Client: The target is a bacterial ACT domain-containing protein, possibly just one domain of it. The site lies mostly on strands, with some loops and a little helix, and the binder is a nanobody.

Target sequence: MVAKQLSIFLENKSGRLTEVTEVLAKEGVNLSALCIAENADFGILRGIVSEPDKAYKALKDNHFAVNVTDVVGISCPNIPGSLSKVLRFLSDEGVFIEYMYSFANGNTANVIIRPNDMENCIRVLTEKKVDLLAASDLYKL

Starting nanobody: QVQLVESGGGLVQVGGSLRLSCVVSGSDFIVDRIGWYRQAPGKRREMVADIEAFALPYYAGSVKGRFTISRDNAKKTSYLQMNNVKPEDTGVYYCRLEEGETYWGQGTQVTVSS

Predicted structure:
Amino acid sequence: MVAKQLSIFLENKSGRLTEVTEVLAKEGVNLSALCIAENADFGILRGIVSEPDKAYKALKDNHFAVNVTDVVGISCPNIPGSLSKVLRFLSDEGVFIEYMYSFANGNTANVIIRPNDMENCIRVLTEKKVDLLAASDLYKL
Amino acid sequence: QVQLVESGGGLVQVGGSLRLSCVVSGSDFIVDRIGWYRQAPGKRREMVADIEAFALPYYAGSVKGRFTISRDNAKKTSYLQMNNVKPEDTGVYYCRLEEGETYWGQGTQVTVSS
């Protein structure tokens, strides 16, 4: 299922990440997963939150550059080879992953994928019986 | 409010090069995915390339190795560098911004002549 990720611009300035987390906290919004991609000039915080639309509005109201980005989540066993098997399914069918990140949840790993072609990505994952996470389950982590 | 304006199209000889530009206004740009699509006469609009900050750029197989997508965040501009062009590259090129919603420019014509 397609889920909403926040993509939040972090200028190269001390305390901006802290400010983002404080805005979310004031709104009662939990951060289930995140990663930061950055270079010397700026960063992008990628986050899965409990209430994406609420978080988006709060961050916009606090003058952050933020977008709501479509991603898909999967669950696979937290064991060697499980992720590579899924990635092989995708690559064999020509699905291009623009970025991804993962986090453990007990004996499983949750993987967030940003593909070039969401419909094709979901089709392949479904056909190969990969455990697709519901968007609502991602928001509750 | 969001506006995309393509430029740089025109006539180019087979084997030649052309650079397209797309200037974006009304968005934050830096957090958005921006792409180039094309439409040949009588055909469906197809994805050519797209780019997002800190992500691998995507290229359609038909243009990979010949075209390069780039972005200049300060100018809120995306570029499509088209090298070694072929007759099959003829069409109207559109930029597309993914910013919650999808936004399109008006397109710029590229014509490859022998």

How do they meet?

Consultant: Every structure and binding effect I describe is computed, not measured. Numbering runs sequentially along each chain, not by an antibody scheme. The binder's CDR1 lies against the target's Phe9 and Ala65 to Asn67, while CDR2 covers Ala37 to Arg46 and Phe96 to Tyr99. Both CDR1 and CDR3 also reach the target's Arg114. Each chain has a Glu98, so I will specify which.

Client: With that design as the baseline, what does Val31Arg in CDR1 do?

Consultant: Predicted binding is much weaker. Val31 rests against the target's Phe9, Ala65, Val66 and Asn67, and its backbone hydrogen-bonds to Asn67. The mutant cannot be placed reliably, so its contacts are unknown. A long, charged side chain probably fits poorly in this largely nonpolar spot.

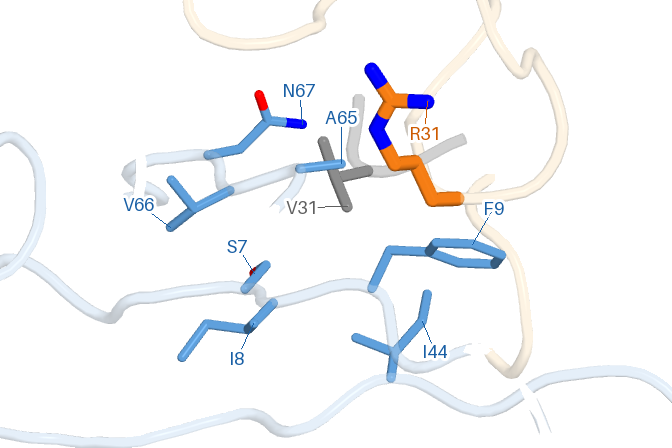
Val31Arg near the target's Phe9, Ala65, Val66 and Asn67, with the old side chain gray, the new one orange and target residues blue. Here and below, any dashes link polar atoms that lie close in one sampled model; the text follows the consensus of the predictions, so the two can differ.

Client: What about Asp28Gly/Ile30Arg, in the same loop?

Consultant: The pair makes predicted binding far weaker. Gly28 loses the aspartate's salt bridge to target Lys60 and its contact with Ala65. Ile30 touches target Phe9 and Phe42, whereas arginine keeps only Phe9. The binder's Glu52 also loses its salt bridge to target Arg114. Either mutation could be responsible.

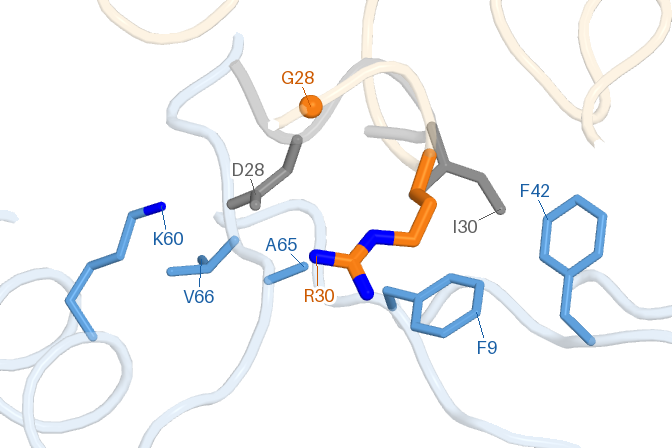
Asp28Gly/Ile30Arg with the target's Phe9, Phe42, Lys60 and Ala65.

Client: And reversing a CDR1 charge with Arg33Glu?

Consultant: Predicted binding is much weaker, with no dependable placement on the target. Arg33 forms a salt bridge with target Glu98, hydrogen-bonds to the Pro115 backbone and lies against Arg114 despite their like charges. Glutamate would presumably repel the acid that arginine attracts.

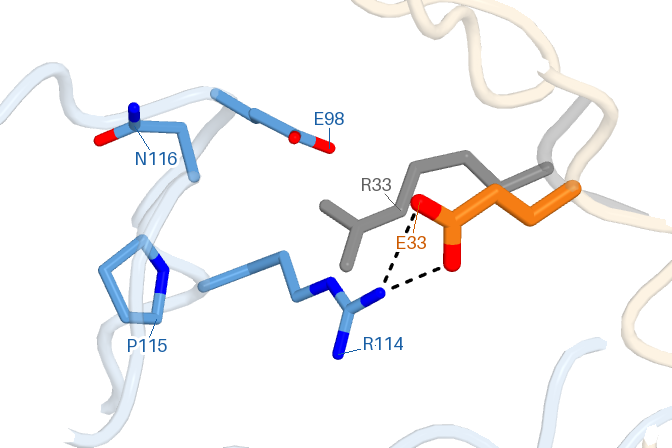
Arg33Glu beside the target's Glu98, Arg114 and Pro115.

Client: How does its neighbor's mutation, Ile34Val, fare?

Consultant: It gives weaker predicted binding. Neither residue makes lasting contact with the target, so the contacts do not explain this. The missing methyl group may help support CDR1 from within the nanobody.

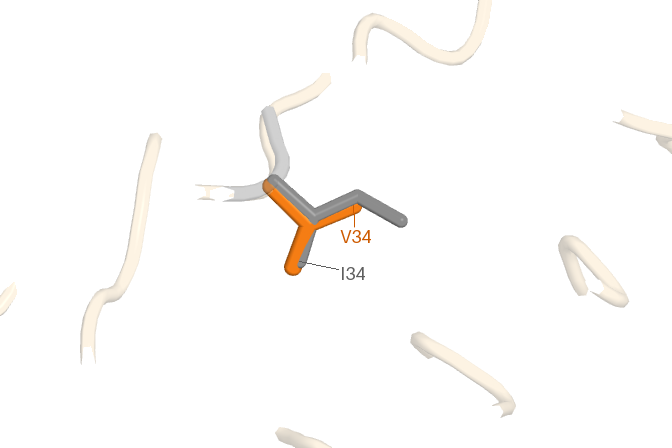
Ile34Val, with no target residue near enough to draw.

Client: What happens with Ile30Val/Val31Thr?

Consultant: Predicted binding is weaker. Val30 still touches target Phe9 and Phe42. Thr31 keeps Phe9 and the backbone hydrogen bond to Asn67 and picks up Ser7, but no longer rests against Ala65, Val66 or Asn67. Replacing a methyl with a hydroxyl may loosen the fit, though the shorter residue 30 could also contribute.

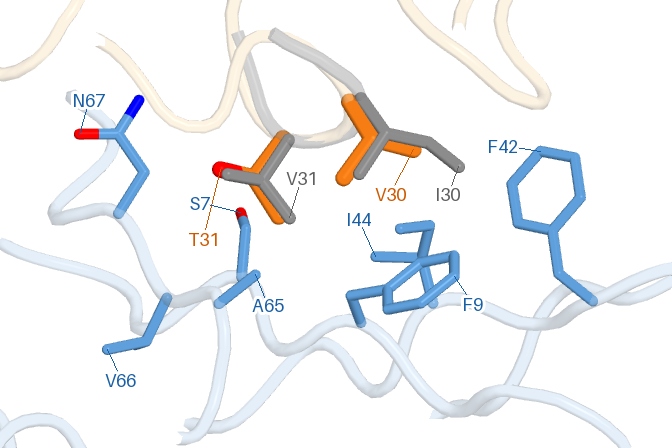
Ile30Val/Val31Thr with the target's Ser7, Phe9, Phe42 and Ala65 to Asn67.

Client: What about Glu52Gln in CDR2?

Consultant: Far weaker binding is predicted, and the mutant's position on the target is uncertain. Glu52 sits near the like charge of target Glu98 but forms a salt bridge with Arg114. Glutamine has a similar shape without the charge, which suggests the attraction outweighs the repulsion.

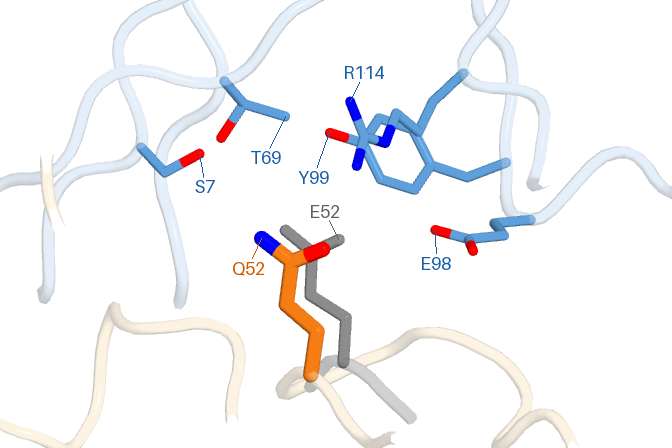
Glu52Gln near the target's Glu98, Tyr99 and Arg114.

Client: And Val31Gln?

Consultant: Predicted binding is much weaker. Glutamine touches target Phe9 and Asn67 and hydrogen-bonds to the Ala65 backbone, but loses Val66 and the backbone bond to Asn67. The binder's Asp28 also lets go of Lys60 and Ala65, and its Glu98 loses a bond to Asn67. Taken with arginine and threonine, this suggests position 31 suits a compact, nonpolar residue.

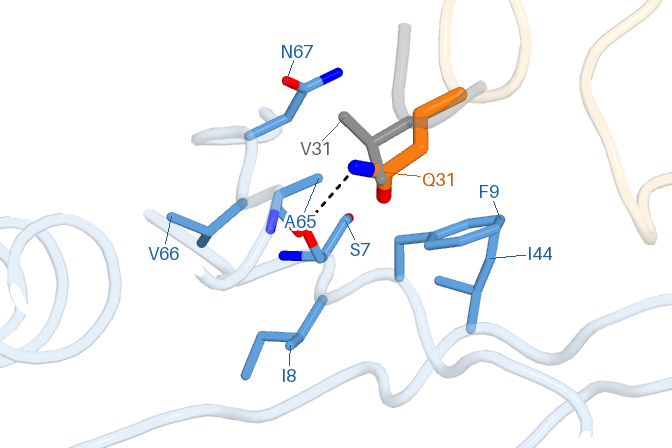
Val31Gln among the target's Phe9, Ala65, Val66 and Asn67.

Client: What does Asp32Asn do, next along CDR1?

Consultant: Predicted binding is stronger, and this mutant becomes the baseline. Asp32 hydrogen-bonds to target Asn67, whereas asparagine only grazes it, so the contacts do not explain the gain. Perhaps a charge with no salt-bridge partner is costly to keep at the interface.

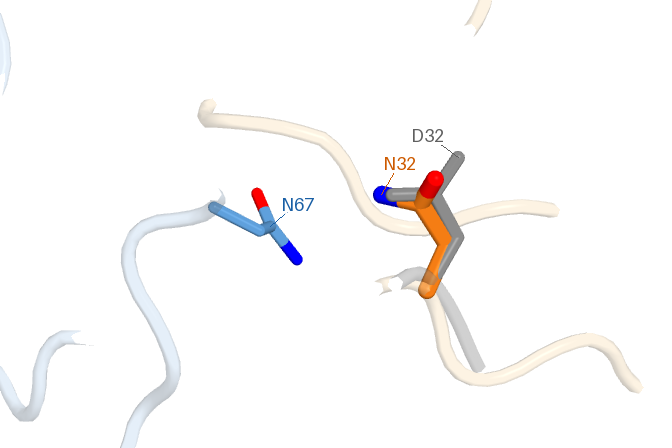
Asp32Asn next to the target's Asn67.

Client: On that baseline, how does Arg33Thr do?

Consultant: It leaves predicted binding far weaker. Threonine hydrogen-bonds to target Arg114 but gives up the salt bridge to target Glu98 and the bond to Pro115. New salt bridges, from binder Glu52 to Arg46 and binder Glu99 to Lys60, do not compensate. Both replacements at 33 point to a need for arginine's reach and positive charge.

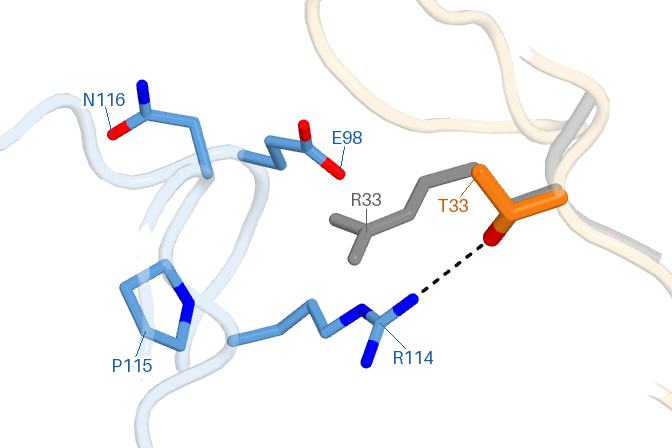
Arg33Thr with the target's Glu98, Arg114 and Pro115.

Client: What about Leu56Pro in CDR2?

Consultant: Much weaker binding is predicted. Leu56 lies against target Phe96 and Glu98 and shares a backbone-to-backbone hydrogen bond with the latter. Proline keeps only Phe96, and binder Ala55 loses touch with target Tyr99. Proline lacks an amide hydrogen and restricts the backbone, either of which could disrupt that pairing.

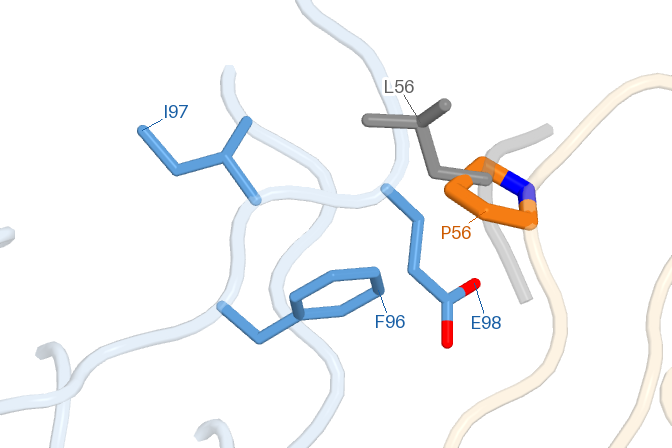
Leu56Pro beside the target's Phe96, Ile97 and Glu98.

Client: And Phe54Asn/Leu56Ile?

Consultant: Predicted binding is far weaker, and no trustworthy arrangement of the complex emerges. Phe54 nestles among target Ala37, Glu38, Asn39, Phe42, Gly43 and Ile44, a surface that small, polar asparagine would probably cover poorly. Isoleucine's branch near the backbone might also disturb the pairing at 56. The two effects cannot be separated.

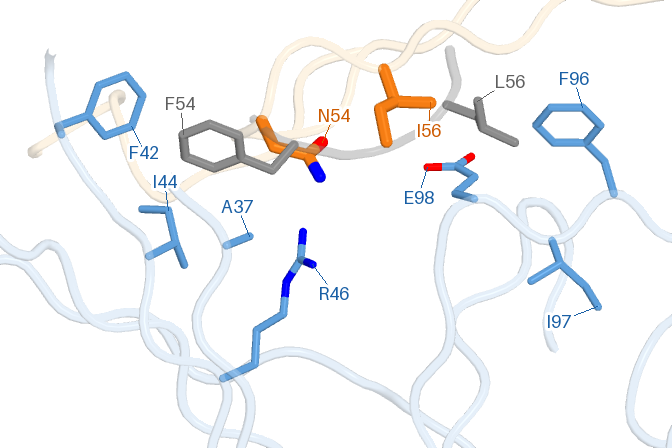
Phe54Asn/Leu56Ile laid onto the earlier design's pose, with the target's Ala37, Phe42, Ile44, Phe96 and Glu98.

Client: How about Asp50Gln, also in CDR2?

Consultant: That brings stronger predicted binding, so it joins Asn32 in the baseline. Asp50 sits close to the like charge of target Glu98. Glutamine instead lies against that glutamate and hydrogen-bonds to both it and the Asn116 backbone, while binder Arg33 gains close contact with the same glutamate. A repulsion appears to become an attraction.

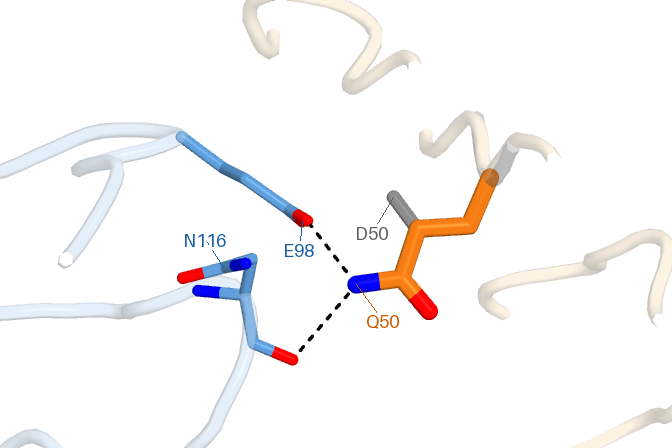
Asp50Gln with the target's Glu98 and Asn116.

Client: And Gln50Lys from there?

Consultant: Predicted binding becomes much weaker. Lysine keeps the bond to the Asn116 backbone but loses target Glu98, forming no salt bridge with it. Binder Arg33 also loses its snug fit against that glutamate and Arg114. Another positive charge may crowd these arginines, so a neutral amide seems to suit 50 better than either charge.

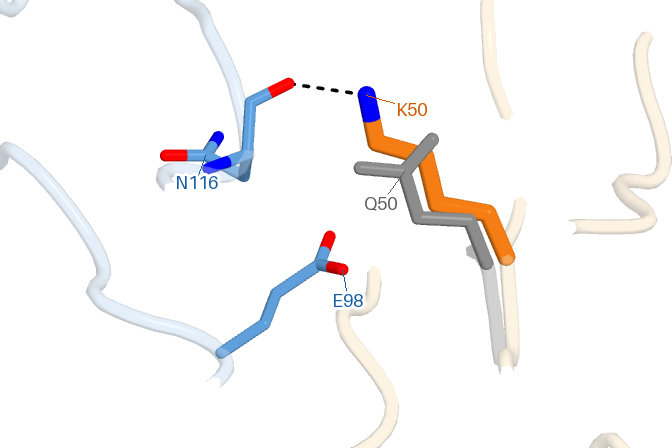
Gln50Lys near the target's Glu98 and Asn116.

Client: What does Pro57Trp in CDR2 do?

Consultant: The prediction is far weaker binding. Both residues only brush target Phe96, so direct contacts explain little. Elsewhere, binder Val31 gains Ile44 but loses Ala65 and its backbone bond to Asn67, and binder Glu52 gains a salt bridge to Arg46. Proline may hold CDR2 in a shape that seats the whole nanobody.

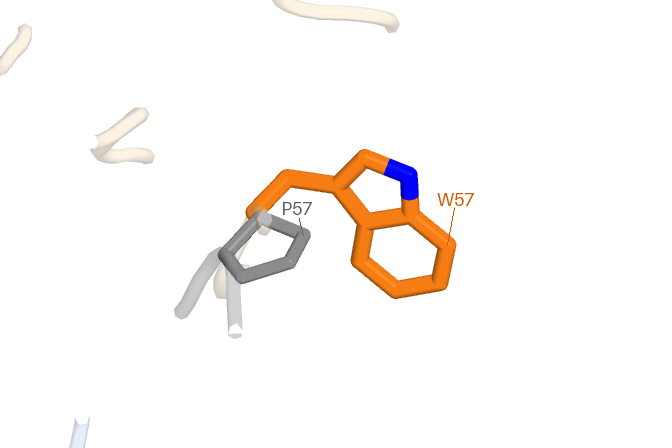
Pro57Trp, with no target residue within drawing range.

Client: What about Phe54Leu/Glu99Asp, spanning CDR2 and CDR3?

Consultant: Predicted binding is stronger, and both mutations enter the baseline. Leucine keeps all of phenylalanine's contacts, including the backbone hydrogen bond to target Arg46, so a ring seems unnecessary. Glu99 skims target Tyr56 and Asn67, and aspartate only Asn67. Binder Val31 gains Ile8 and Gly100 gains a backbone bond to Asn67, though Arg33 fits less closely against target Glu98 and Arg114. Neither mutation can be credited alone.

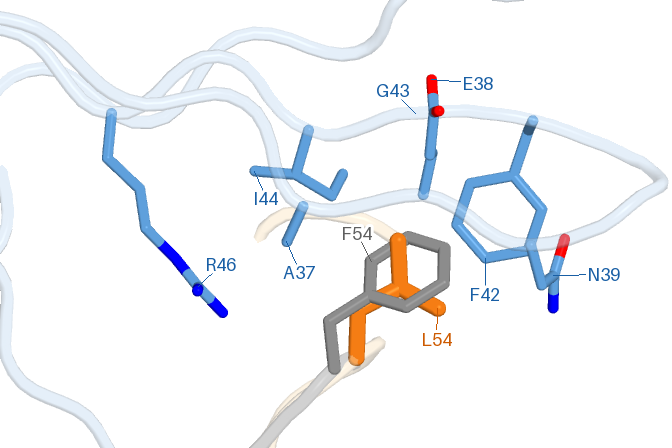
Phe54Leu among the target's Ala37, Glu38, Asn39, Phe42, Ile44 and Arg46.

Client: And Tyr58Val in CDR2?

Consultant: With valine, predicted binding is weaker. It keeps tyrosine's contacts with target Phe96 and Asn116 and adds target Glu98, but the binder's own Glu98 loses its backbone bond to Asn67. The broad ring may cover this patch better than a small side chain can.

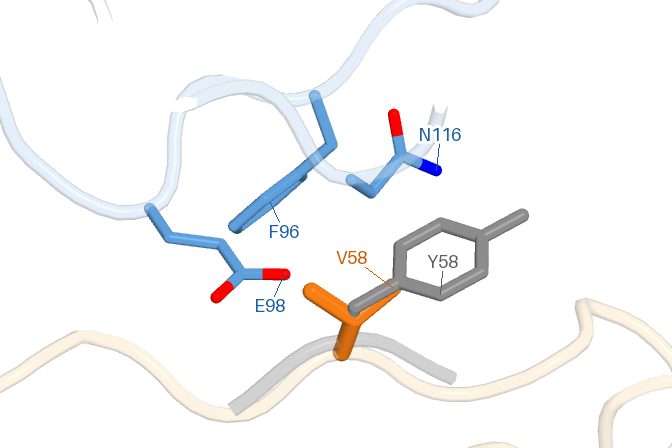
Tyr58Val with the target's Phe96, Glu98 and Asn116.

Client: Which design comes out best overall?

Consultant: The one carrying Asp32Asn/Asp50Gln/Phe54Leu/Glu99Asp. Its predicted binding is much stronger than the starting design's, and its interface is modelled with confidence.

Its sequence is: QVQLVESGGGLVQVGGSLRLSCVVSGSDFIVNRIGWYRQAPGKRREMVAQIEALALPYYAGSVKGRFTISRDNAKKTSYLQMNNVKPEDTGVYYCRLEDGETYWGQGTQVTVSS

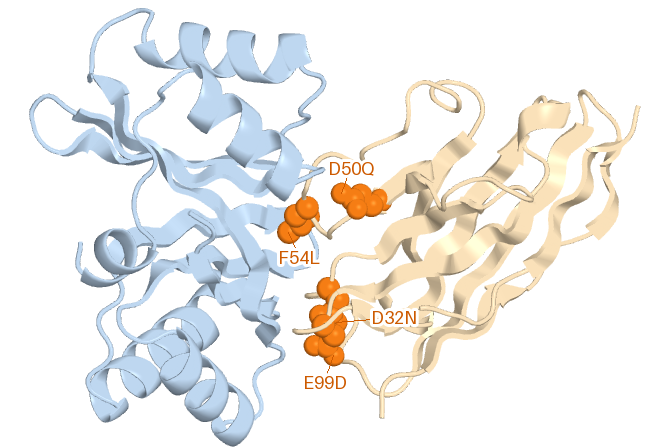
The whole final complex, with the target pale blue, the binder pale orange and side chains that differ from the start as orange spheres.

Client: So what does this target want from a binder?

Consultant: The predictions favor nonpolar contacts alongside carefully placed charges. In the binder's CDR1, that means compact Val31 by target Phe9 and Ala65 to Asn67, and neutral Asn32. Ile30 against the phenylalanines and Asp28 facing Lys60 look worth keeping, though neither is changed alone. CDR2 suits a sizeable hydrophobe such as leucine at 54, Leu56 with its backbone pairing, and aromatic Tyr58 by target Phe96.

Around the target's Glu98 and Arg114, the favored binder residues are positive Arg33, negative Glu52 and neutral, hydrogen-bonding Gln50. CDR3 adds backbone bonds to target Asn67 and a salt bridge from its own Glu98 to Arg114.

The predictions argue against long or polar residues at 31, removing the charges at 33 or 52, either charge at 50, and proline at 56. They also favor leaving Ile34 and Pro57 in place, even though these make little or no contact with the target.